A binder for this site on the bacterial large ribosomal subunit protein uL18 faces a mixed chemical problem. A glycine-rich loop presents backbone groups alongside aliphatic and aromatic side chains, with positively charged arginines close by. Covering such a surface means displacing water from greasy and polar groups at once.

The target sequence is: MLKKVSKNTNRQGRHQRVRNKITGTSQRPRLNVYRSLNHIYAQVIDDVAGITLVAASTLDEAIKSQVEASGNQDAAKLVGELVGKRALEKGVSTVTFDRGGYIYHGRVKALADGAREAGLKF

The starting design, a helical minibinder of 93 residues, is: SEEARRKRAGQALIDRLYEAAEMINDMLMEIVRRNGGSVRLERLRERFVRRAEEYFEELDEALEAADFERLRRIARSFIGYLLYMLGIALALQ

A model of the two together, with the target as the first chain:
């Protein structure tokens, strides 16, 4: 859970809020993506429990050993494959994909493709 | 080959357009955040994202087909849209 502003500010006077958020549960956790210029990160989150079940990123040794650069689509696909594999090992097969408001293209799309290839459903 | 070279150049162009589009999206995300998660501003940002995704689908199709004239036409249209949205983002800061 990033900042809990909307939860803690359940007030009538709040009228310019973002109205829709993707929420993960234990039955269908949230596959969240965020990216920087040189790295991409994925987390599978149970928002109800407030815990991250698995994570992967271009900082993982398993991925660093397979790529020369971390800011490209090949690396992002490997992150997707790895987070998907880790999720399945924890018994998570179905997620709700949260692209973090990013454009579904490039590295974000490659990550999603990798996660699907590993067997995640979304 | 000449086609392979042109496909690499086309992909490089698409990649640069993607980085530009995400930069504008990052600006819009910050604008929404600073305005308390405004529903209106978030709808604007979401519309931008969906329009960008449509452009990228068309760019990818043109590149796959080696239709470099179509690729260039779509890219020019997208650049125009990005400049328009950049202007809006700058005005909202």
């Amino acid at each position: 859970m990033l900042k809990k502003v909307s939860k803690n500010t359940n007030r009538q006077g709040r009228h310019q809020r973002v109205r829709n958020k993707i929420t993960g549960t234990s039955q269908r956790p949230r596959l969240n993506v965020y990216r920087s210029l040189n790295h991409i990160y994925a987390q599978v989150i149970d928002d109800v429990a407030g815990i991250t079940l698995v994570a992967a990123s271009t900082l993982d040794e398993a991925i660093k050993s397979q790529v020369e650069a971390s800011g490209n689509q090949d690396a992002a696909k490997l992150v997707g494959e790895l987070v998907g594999k880790r999720a399945l090992e924890k018994g998570v097969s179905t997620v709700t994909f949260d692209r973090g408001g990013y454009i579904y293209h490039g590295r974000v799309k490659a990550l999603a493709d990798g996660a699907r290839e590993a067997g995640l459903k979304f | 080959s000449e086609e392979a070279r042109r496909k690499r150049a086309g992909q490089a162009l698409i990649d640069r357009l993607y980085e530009a589009a995400e930069m504008i999206n990052d600006m819009l995300m910050e604008i929404v955040r600073r305005n308390g998660g405004s529903v209106r501003l978030e709808r604007l940002r979401e519309r931008f994202v969906r329009r960008a995704e449509e452009y990228f689908e068309e760019l990818d199709e043109a590149l796959e087909a080696a239709d470099f004239e179509r690729l260039r036409r779509i890219a020019r249209s997208f650049i125009g849209y990005l400049l328009y949205m950049l202007g809006i983002a700058l005005a909202l800061q």

Nothing here has been assayed, and all structures and effects on binding are a model's predictions. The binder's first two helices meet the target loop that runs from R99 to G106, and helix 1 also reaches target R35, on a strand. Each trial mutates the working design, meaning the best binder so far, and is compared with it.

Trial 1 combines E22M and S38D. Binder E22, in helix 1, forms a salt bridge with target R35, rests against Y102 and I103, and hydrogen-bonds to the I103 backbone. S38, in a binder loop, grazes target R17. As long as both mutations are included, the binder is predicted to fall far short of the working design. The model cannot place this variant reliably. Losing the charge that pairs with R35 is a plausible cause, although S38D may contribute.

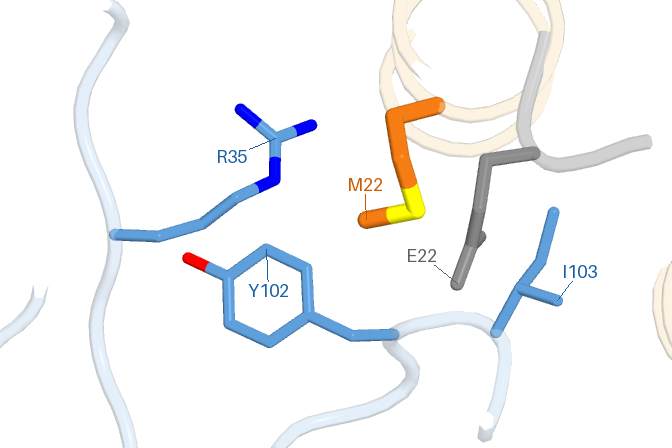
E22M near target R35, Y102 and I103, with the old side chain gray, the new one orange and target residues blue. In every panel, a dashed line is a polar contact in that particular model; the text goes by what most predictions agree on, which may be fewer bonds.

Trial 2 makes V39A in helix 2, where the valine brushes target Q16 and R19. In the model, V39A renders the binder stickier toward the target, and it joins the working design. The alanine has no steady target contact, so the benefit may arise within the binder, since a β-branched valine generally suits a helix less well.

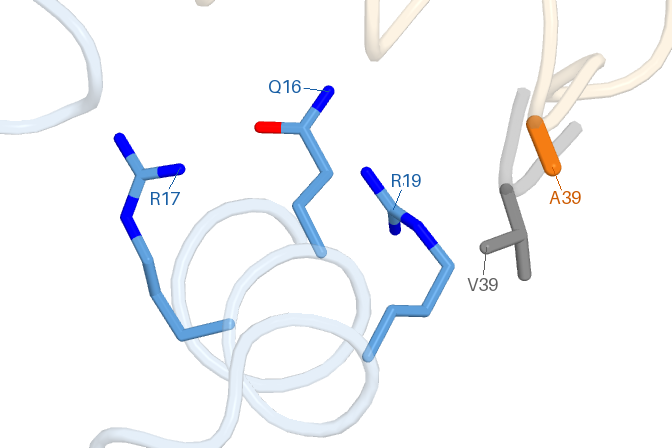
V39A with target Q16, R17 and R19.

Trial 3 pairs Y18F in helix 1 with F56L in helix 2. The tyrosine lies against target H105 and G106, and the phenylalanine against target I103 and H105. With this pair, the binder is expected to bind much more loosely. No dependable pose emerges. Both mutations alter the surroundings of H105, but their effects cannot be separated here.

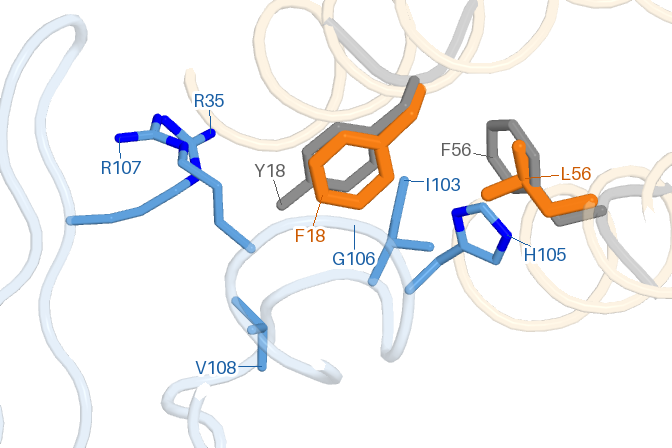
Y18F and F56L laid onto the earlier pose, with target I103, H105 and G106.

Trial 4 tests D60L in helix 2, replacing an aspartate that hydrogen-bonds to target H105. As long as it carries D60L, the binder is predicted to underperform the working design. Leucine leans on H105 instead, while binder D15 loses a hydrogen bond to target Q73 and binder E22 loses touch with target Y102. A larger, greasy side chain may sit awkwardly at this edge.

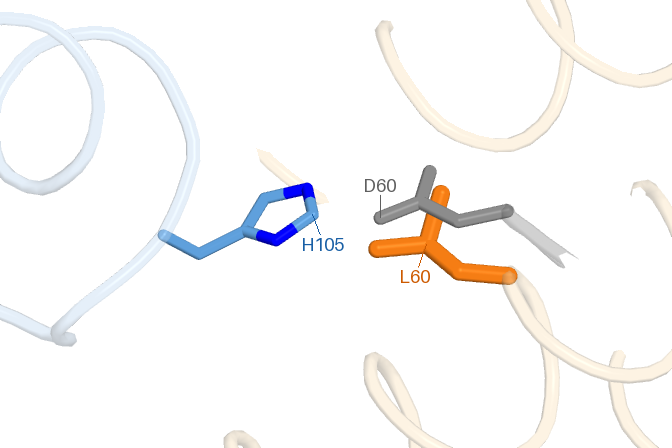
D60L with target H105.

Trial 5 combines G36E and D60T. Binder G36 is a loop residue with no steady target contact, while D60 has its hydrogen bond to target H105. In the prediction, the pair makes the binder stickier, and both mutations are kept. E36 finds no lasting partner, and T60 only skims H105. Binder Y18 gains a hydrogen bond to the H105 backbone and binder E53 settles against target Y104, although the same D15 and E22 contacts lapse as in trial 4. A closer fit along the target loop may explain the gain, but neither mutation can be credited alone.

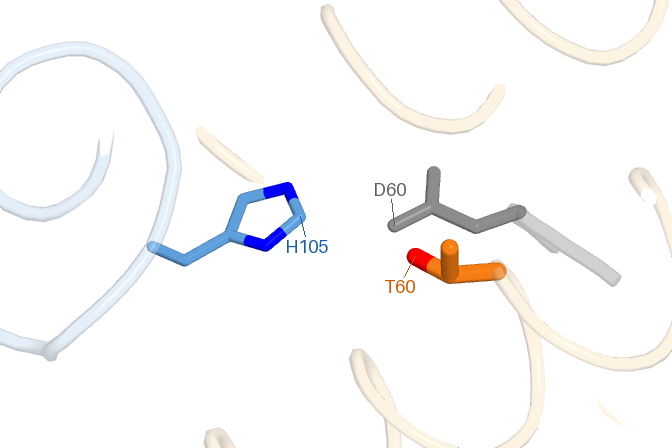
D60T with target H105.

Trial 6 makes E53Q in helix 2. The glutamate forms a salt bridge with target R99, touches I103 and Y104, and hydrogen-bonds to the Y104 backbone. For E53Q, the computed result is far looser binding. Glutamine keeps the Y104 contacts and still hydrogen-bonds to R99, but the salt bridge and the I103 contact are gone. Because the two side chains are nearly the same shape, the negative charge is probably what matters.

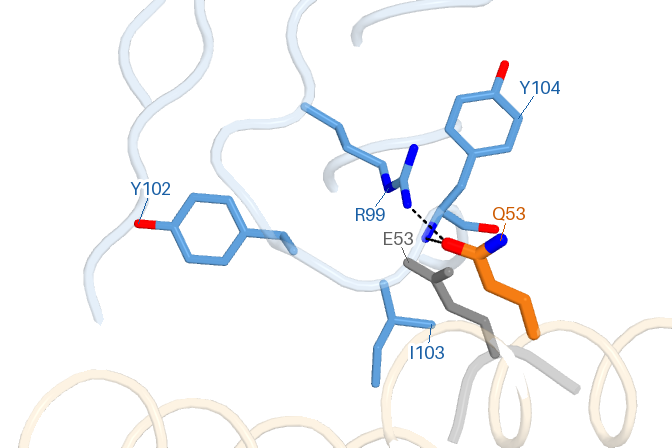
E53Q with target R99, I103 and Y104.

Trial 7 introduces A39E at a helix 2 position with no steady target contact. With A39E included, the binder is predicted to track the working design closely, so alanine stays. The glutamate also finds no regular partner, which suggests that added negative charge does little unless it is placed to pair with something.

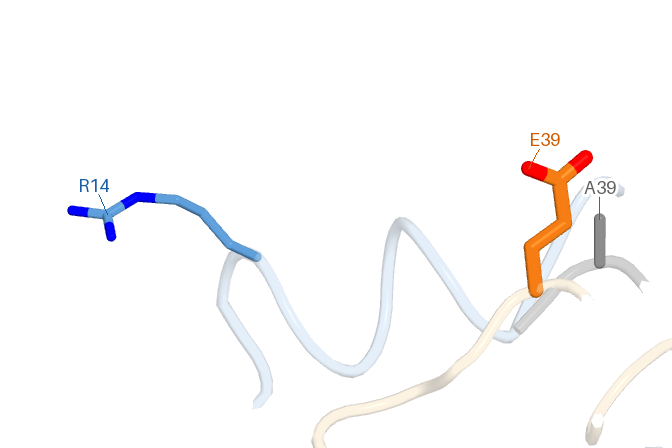
A39E with target R14.

Trial 8 tests F48L in helix 2, where the ring just reaches target I103. In the model, F48L leaves the binder less sticky. Leucine makes no steady target contact, and binder A52 loses its contact with I103, although binder N25 and R45 gain packing against target I103 and G101, respectively. The phenylalanine may support the interface indirectly by holding its neighbors in position.

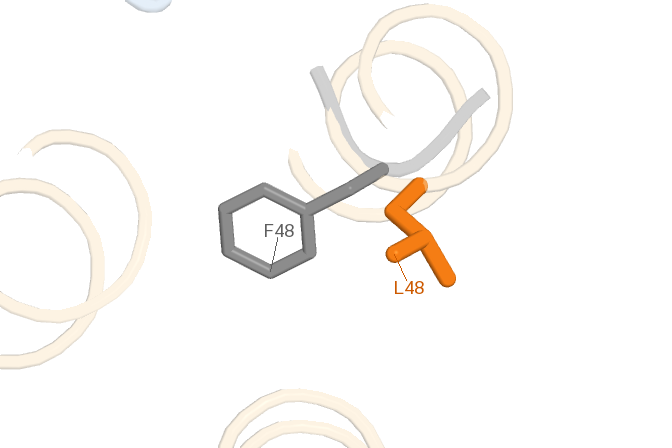
F48L, with the old binder laid onto the new pose.

Trial 9 takes F56L alone, replacing the helix 2 ring that spans target I103 and H105. On this binder, F56L is expected to loosen binding. Leucine reaches only H105. Binder Y18 and E22 pick up contacts with I103, but Y18 loses its bond to the H105 backbone and binder A52 parts from I103. The broad aromatic ring seems better able to cover both target side chains.

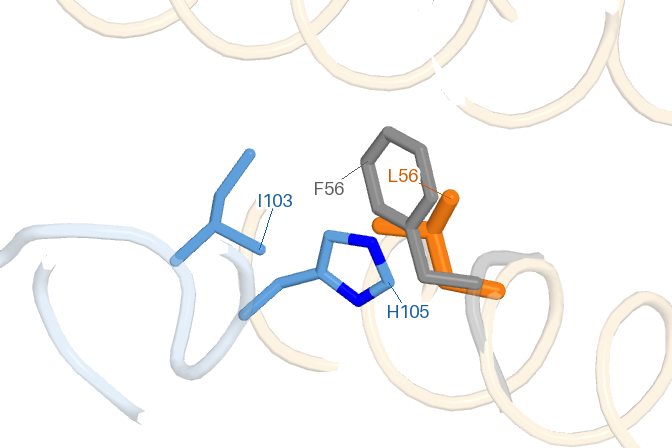
F56L with target I103 and H105.

Trial 10 makes Y18D in helix 1. The tyrosine lies against target H105 and G106 and hydrogen-bonds to the H105 backbone. As long as Y18D is included, the binder is predicted to outbind the working design, and the mutation is carried forward. Aspartate still touches H105 and now hydrogen-bonds to its side chain. A short, charged acceptor may suit that histidine, particularly with target R107 nearby. An aromatic residue at an interface can therefore be worth replacing.

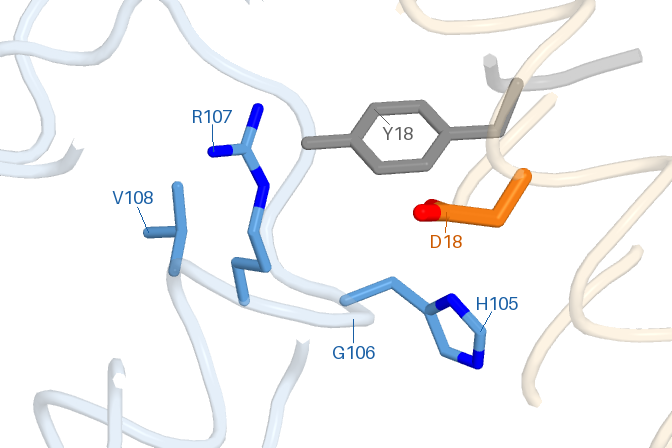
Y18D with target H105, G106 and R107.

Trial 11 tests A52Q in helix 2, where the alanine's methyl group sits against target I103. As modelled, A52Q renders the binder far less sticky. No trustworthy bound arrangement is found, so the new contacts are unknown. A likely reading is that the space beside I103 cannot hold a longer side chain.

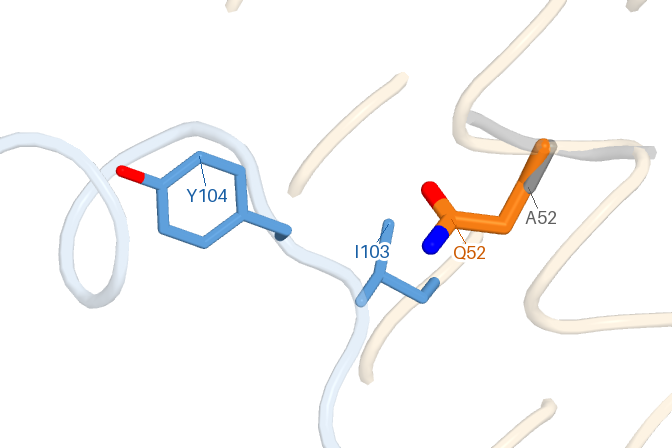
A52Q laid onto the earlier pose, with target I103 and Y104.

Trial 12 makes N25M in helix 1, replacing an asparagine that hydrogen-bonds to the backbone of target G101. For N25M, the prediction is a much looser hold on the target. Methionine lies against target I103 but does not reproduce the hydrogen bond. Glycine leaves its backbone accessible, and extra greasy contact apparently cannot repay the loss of a polar partner there.

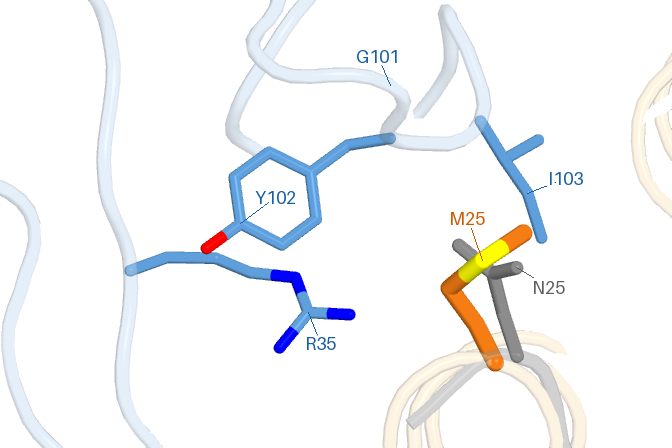
N25M with target G101, Y102 and I103.

Trial 13 combines D15A in helix 1 with V49T in helix 2. In the current working design, D15 again hydrogen-bonds to target Q73, and V49 rests on target I103. With both included, the binder is expected to underperform the working design. Alanine has no steady target contact, while threonine stays on I103, which binder N25 now also touches. The cost could come from the lost hydrogen bond, from a hydroxyl beside a hydrophobic side chain, or from both.

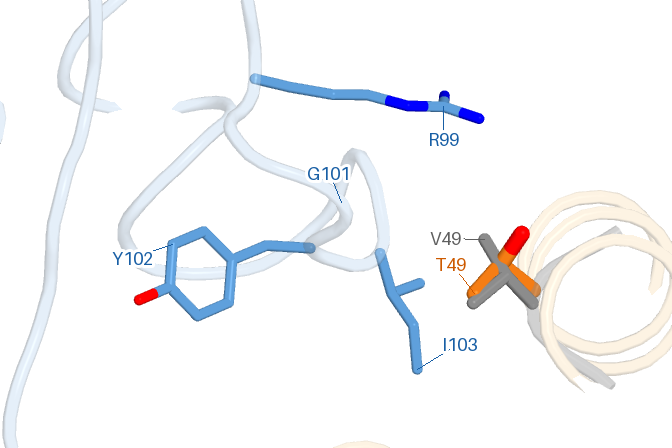
V49T with target R99, G101, Y102 and I103.

Trial 14 introduces A39S in helix 2, where alanine has no lasting contact with the target. In the model, A39S renders the binder no more or less sticky, and it is not adopted. Serine is equally unengaged. The similar results for alanine, glutamate and serine fit the idea that the earlier gain comes from removing valine.

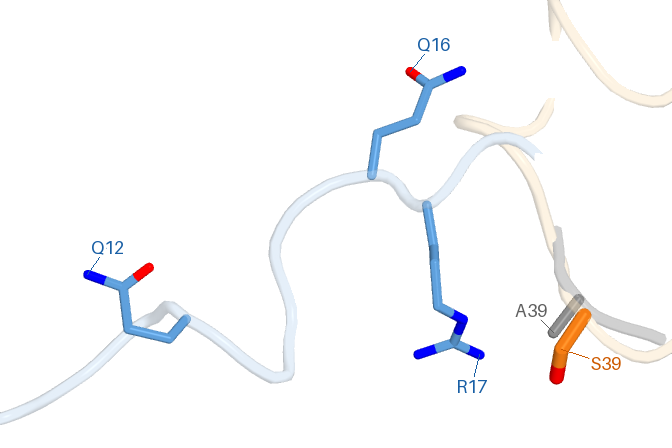
A39S with target Q12, Q16 and R17.

Trial 15 pairs M29F in helix 1 with V49Y in helix 2. The methionine covers target G101 and Y102, and the valine meets target I103. With these two, the binder is computed to bind far more loosely. Its pose shifts, taking F29 to target R17 and V18, while Y49 touches G101 and I103 and hydrogen-bonds to the G101 backbone. Binder D18 now pairs with target R35, but binder E22 and D26 lose their salt bridges to it, and binder R45 loses its bond to G101. The added bulk probably pushes the polar network out of register.

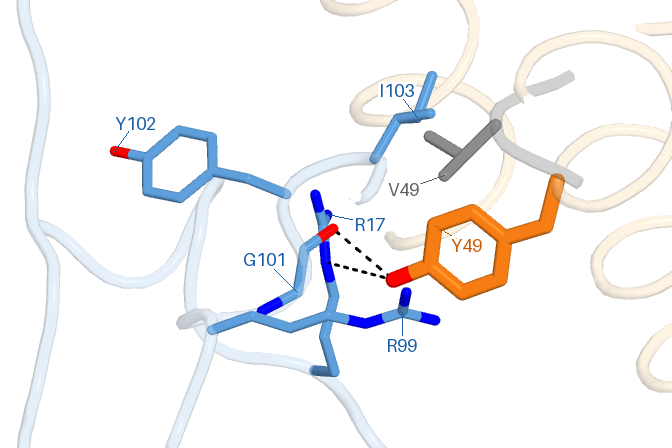
V49Y with target R17, G101 and I103.

Trial 16 combines N25H and A52L, changing the helix 1 amide bonded to the target G101 backbone and the helix 2 methyl against target I103. As long as both are present, the binder is predicted to trail the working design badly. The model settles on no reliable pose. Either larger side chain could crowd the target loop.

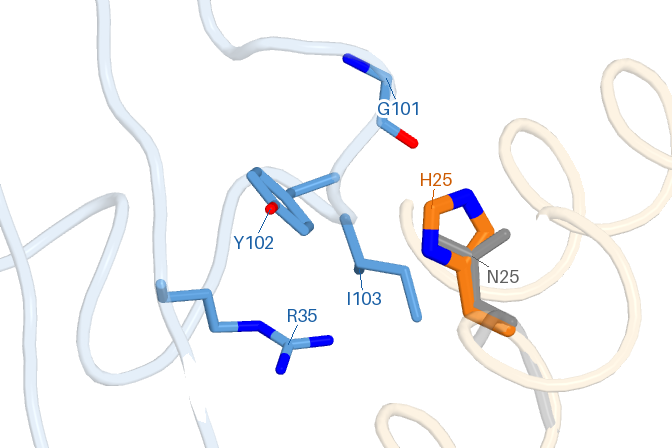
N25H laid onto the earlier pose, with target G101, Y102 and I103.

Trial 17 makes A52I and T60L, both in helix 2. The alanine sits against target I103, and the threonine grazes target H105. In the prediction, the pair makes the binder much less sticky. Both new residues keep those contacts and binder N25 gains one with I103, but binder F56 loses its own. Isoleucine may hold I103 away from the ring, although leucine at position 60, unfavorable in trial 4, may share the blame.

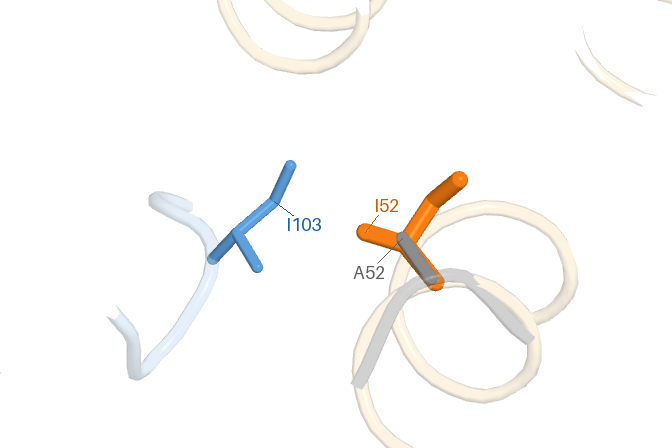
A52I with target I103.

Trial 18 combines E36W, at a loop position with no steady target contact, and A52L, at the alanine facing target I103. For this pair, the expectation is far weaker binding. Tryptophan only brushes target G13 and R17. Leucine touches I103, but binder V49 no longer does. This trial does not isolate A52L, yet every variant that enlarges position 52 fares far worse, which points to a size limit.

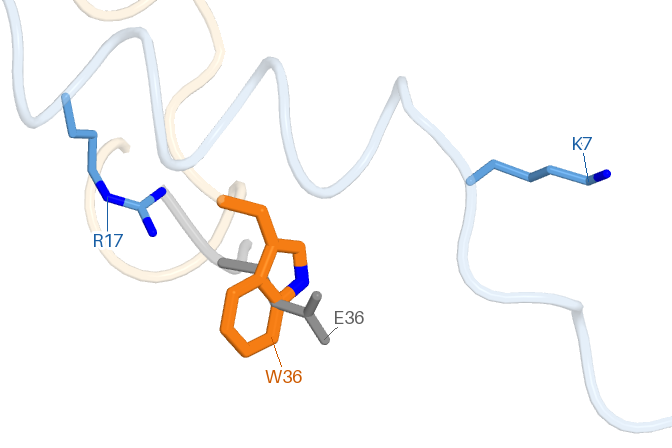
E36W with target K7 and R17.

Trial 19 tests A89V in helix 3, where alanine makes no steady contact with the target. With A89V included, the binder is predicted to stay level with the working design, which remains unchanged. Valine does not engage the target either, the likely reason that it makes so little difference.

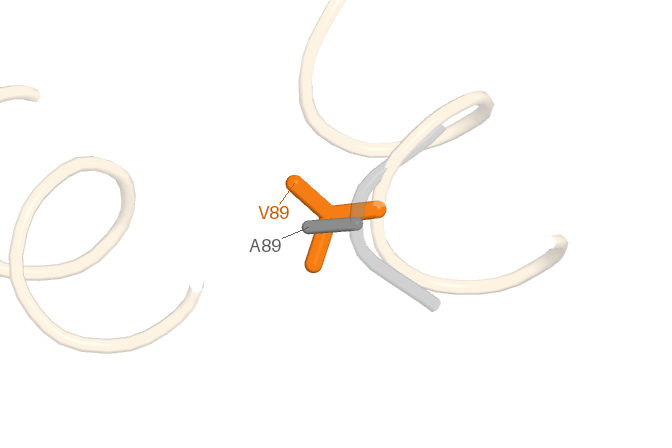
A89V in the binder.

The best design overall is the one from trial 10, carrying Y18D, G36E, V39A and D60T, and it is predicted to bind far better than the starting design. Its sequence is: SEEARRKRAGQALIDRLDEAAEMINDMLMEIVRRNEGSARLERLRERFVRRAEEYFEELTEALEAADFERLRRIARSFIGYLLYMLGIALALQ

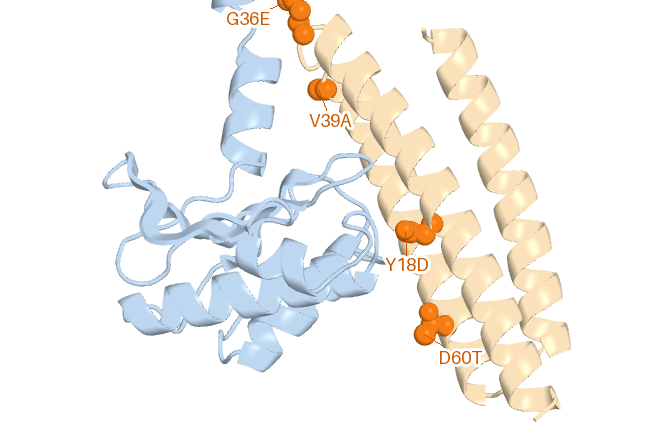
The final complex, with the target pale blue, the binder pale orange and the side chains that differ from the start as orange spheres.

The predictions favor a binder that fits closely around target I103 and supplies polar partners on either side. In the confidently modelled final interface, that fit comes from a compact hydrophobic V49, a very small A52 and an aromatic F56, with binder F48 probably supporting them. Acidic binder residues meet the target's arginines: E22 pairs with R35 and R107, D26 with R35, and E53 with R99. Binder N25 and R45 hydrogen-bond to the backbone of target G101, while the flexible binder M29 covers target G101 and Y102. At the edge, binder D18 and D15 hydrogen-bond to target H105 and Q73, respectively.

Binder position 39 accepts alanine, serine or glutamate, and position 89 accepts alanine or valine. The predictions argue against valine at 39, leucine at 48, 56 or 60, and aromatic residues at 29 and 49 together. Above all, they favor keeping the paired charges, the asparagine at 25 and the small side chain at 52 over trading them for bulk or hydrophobic contact.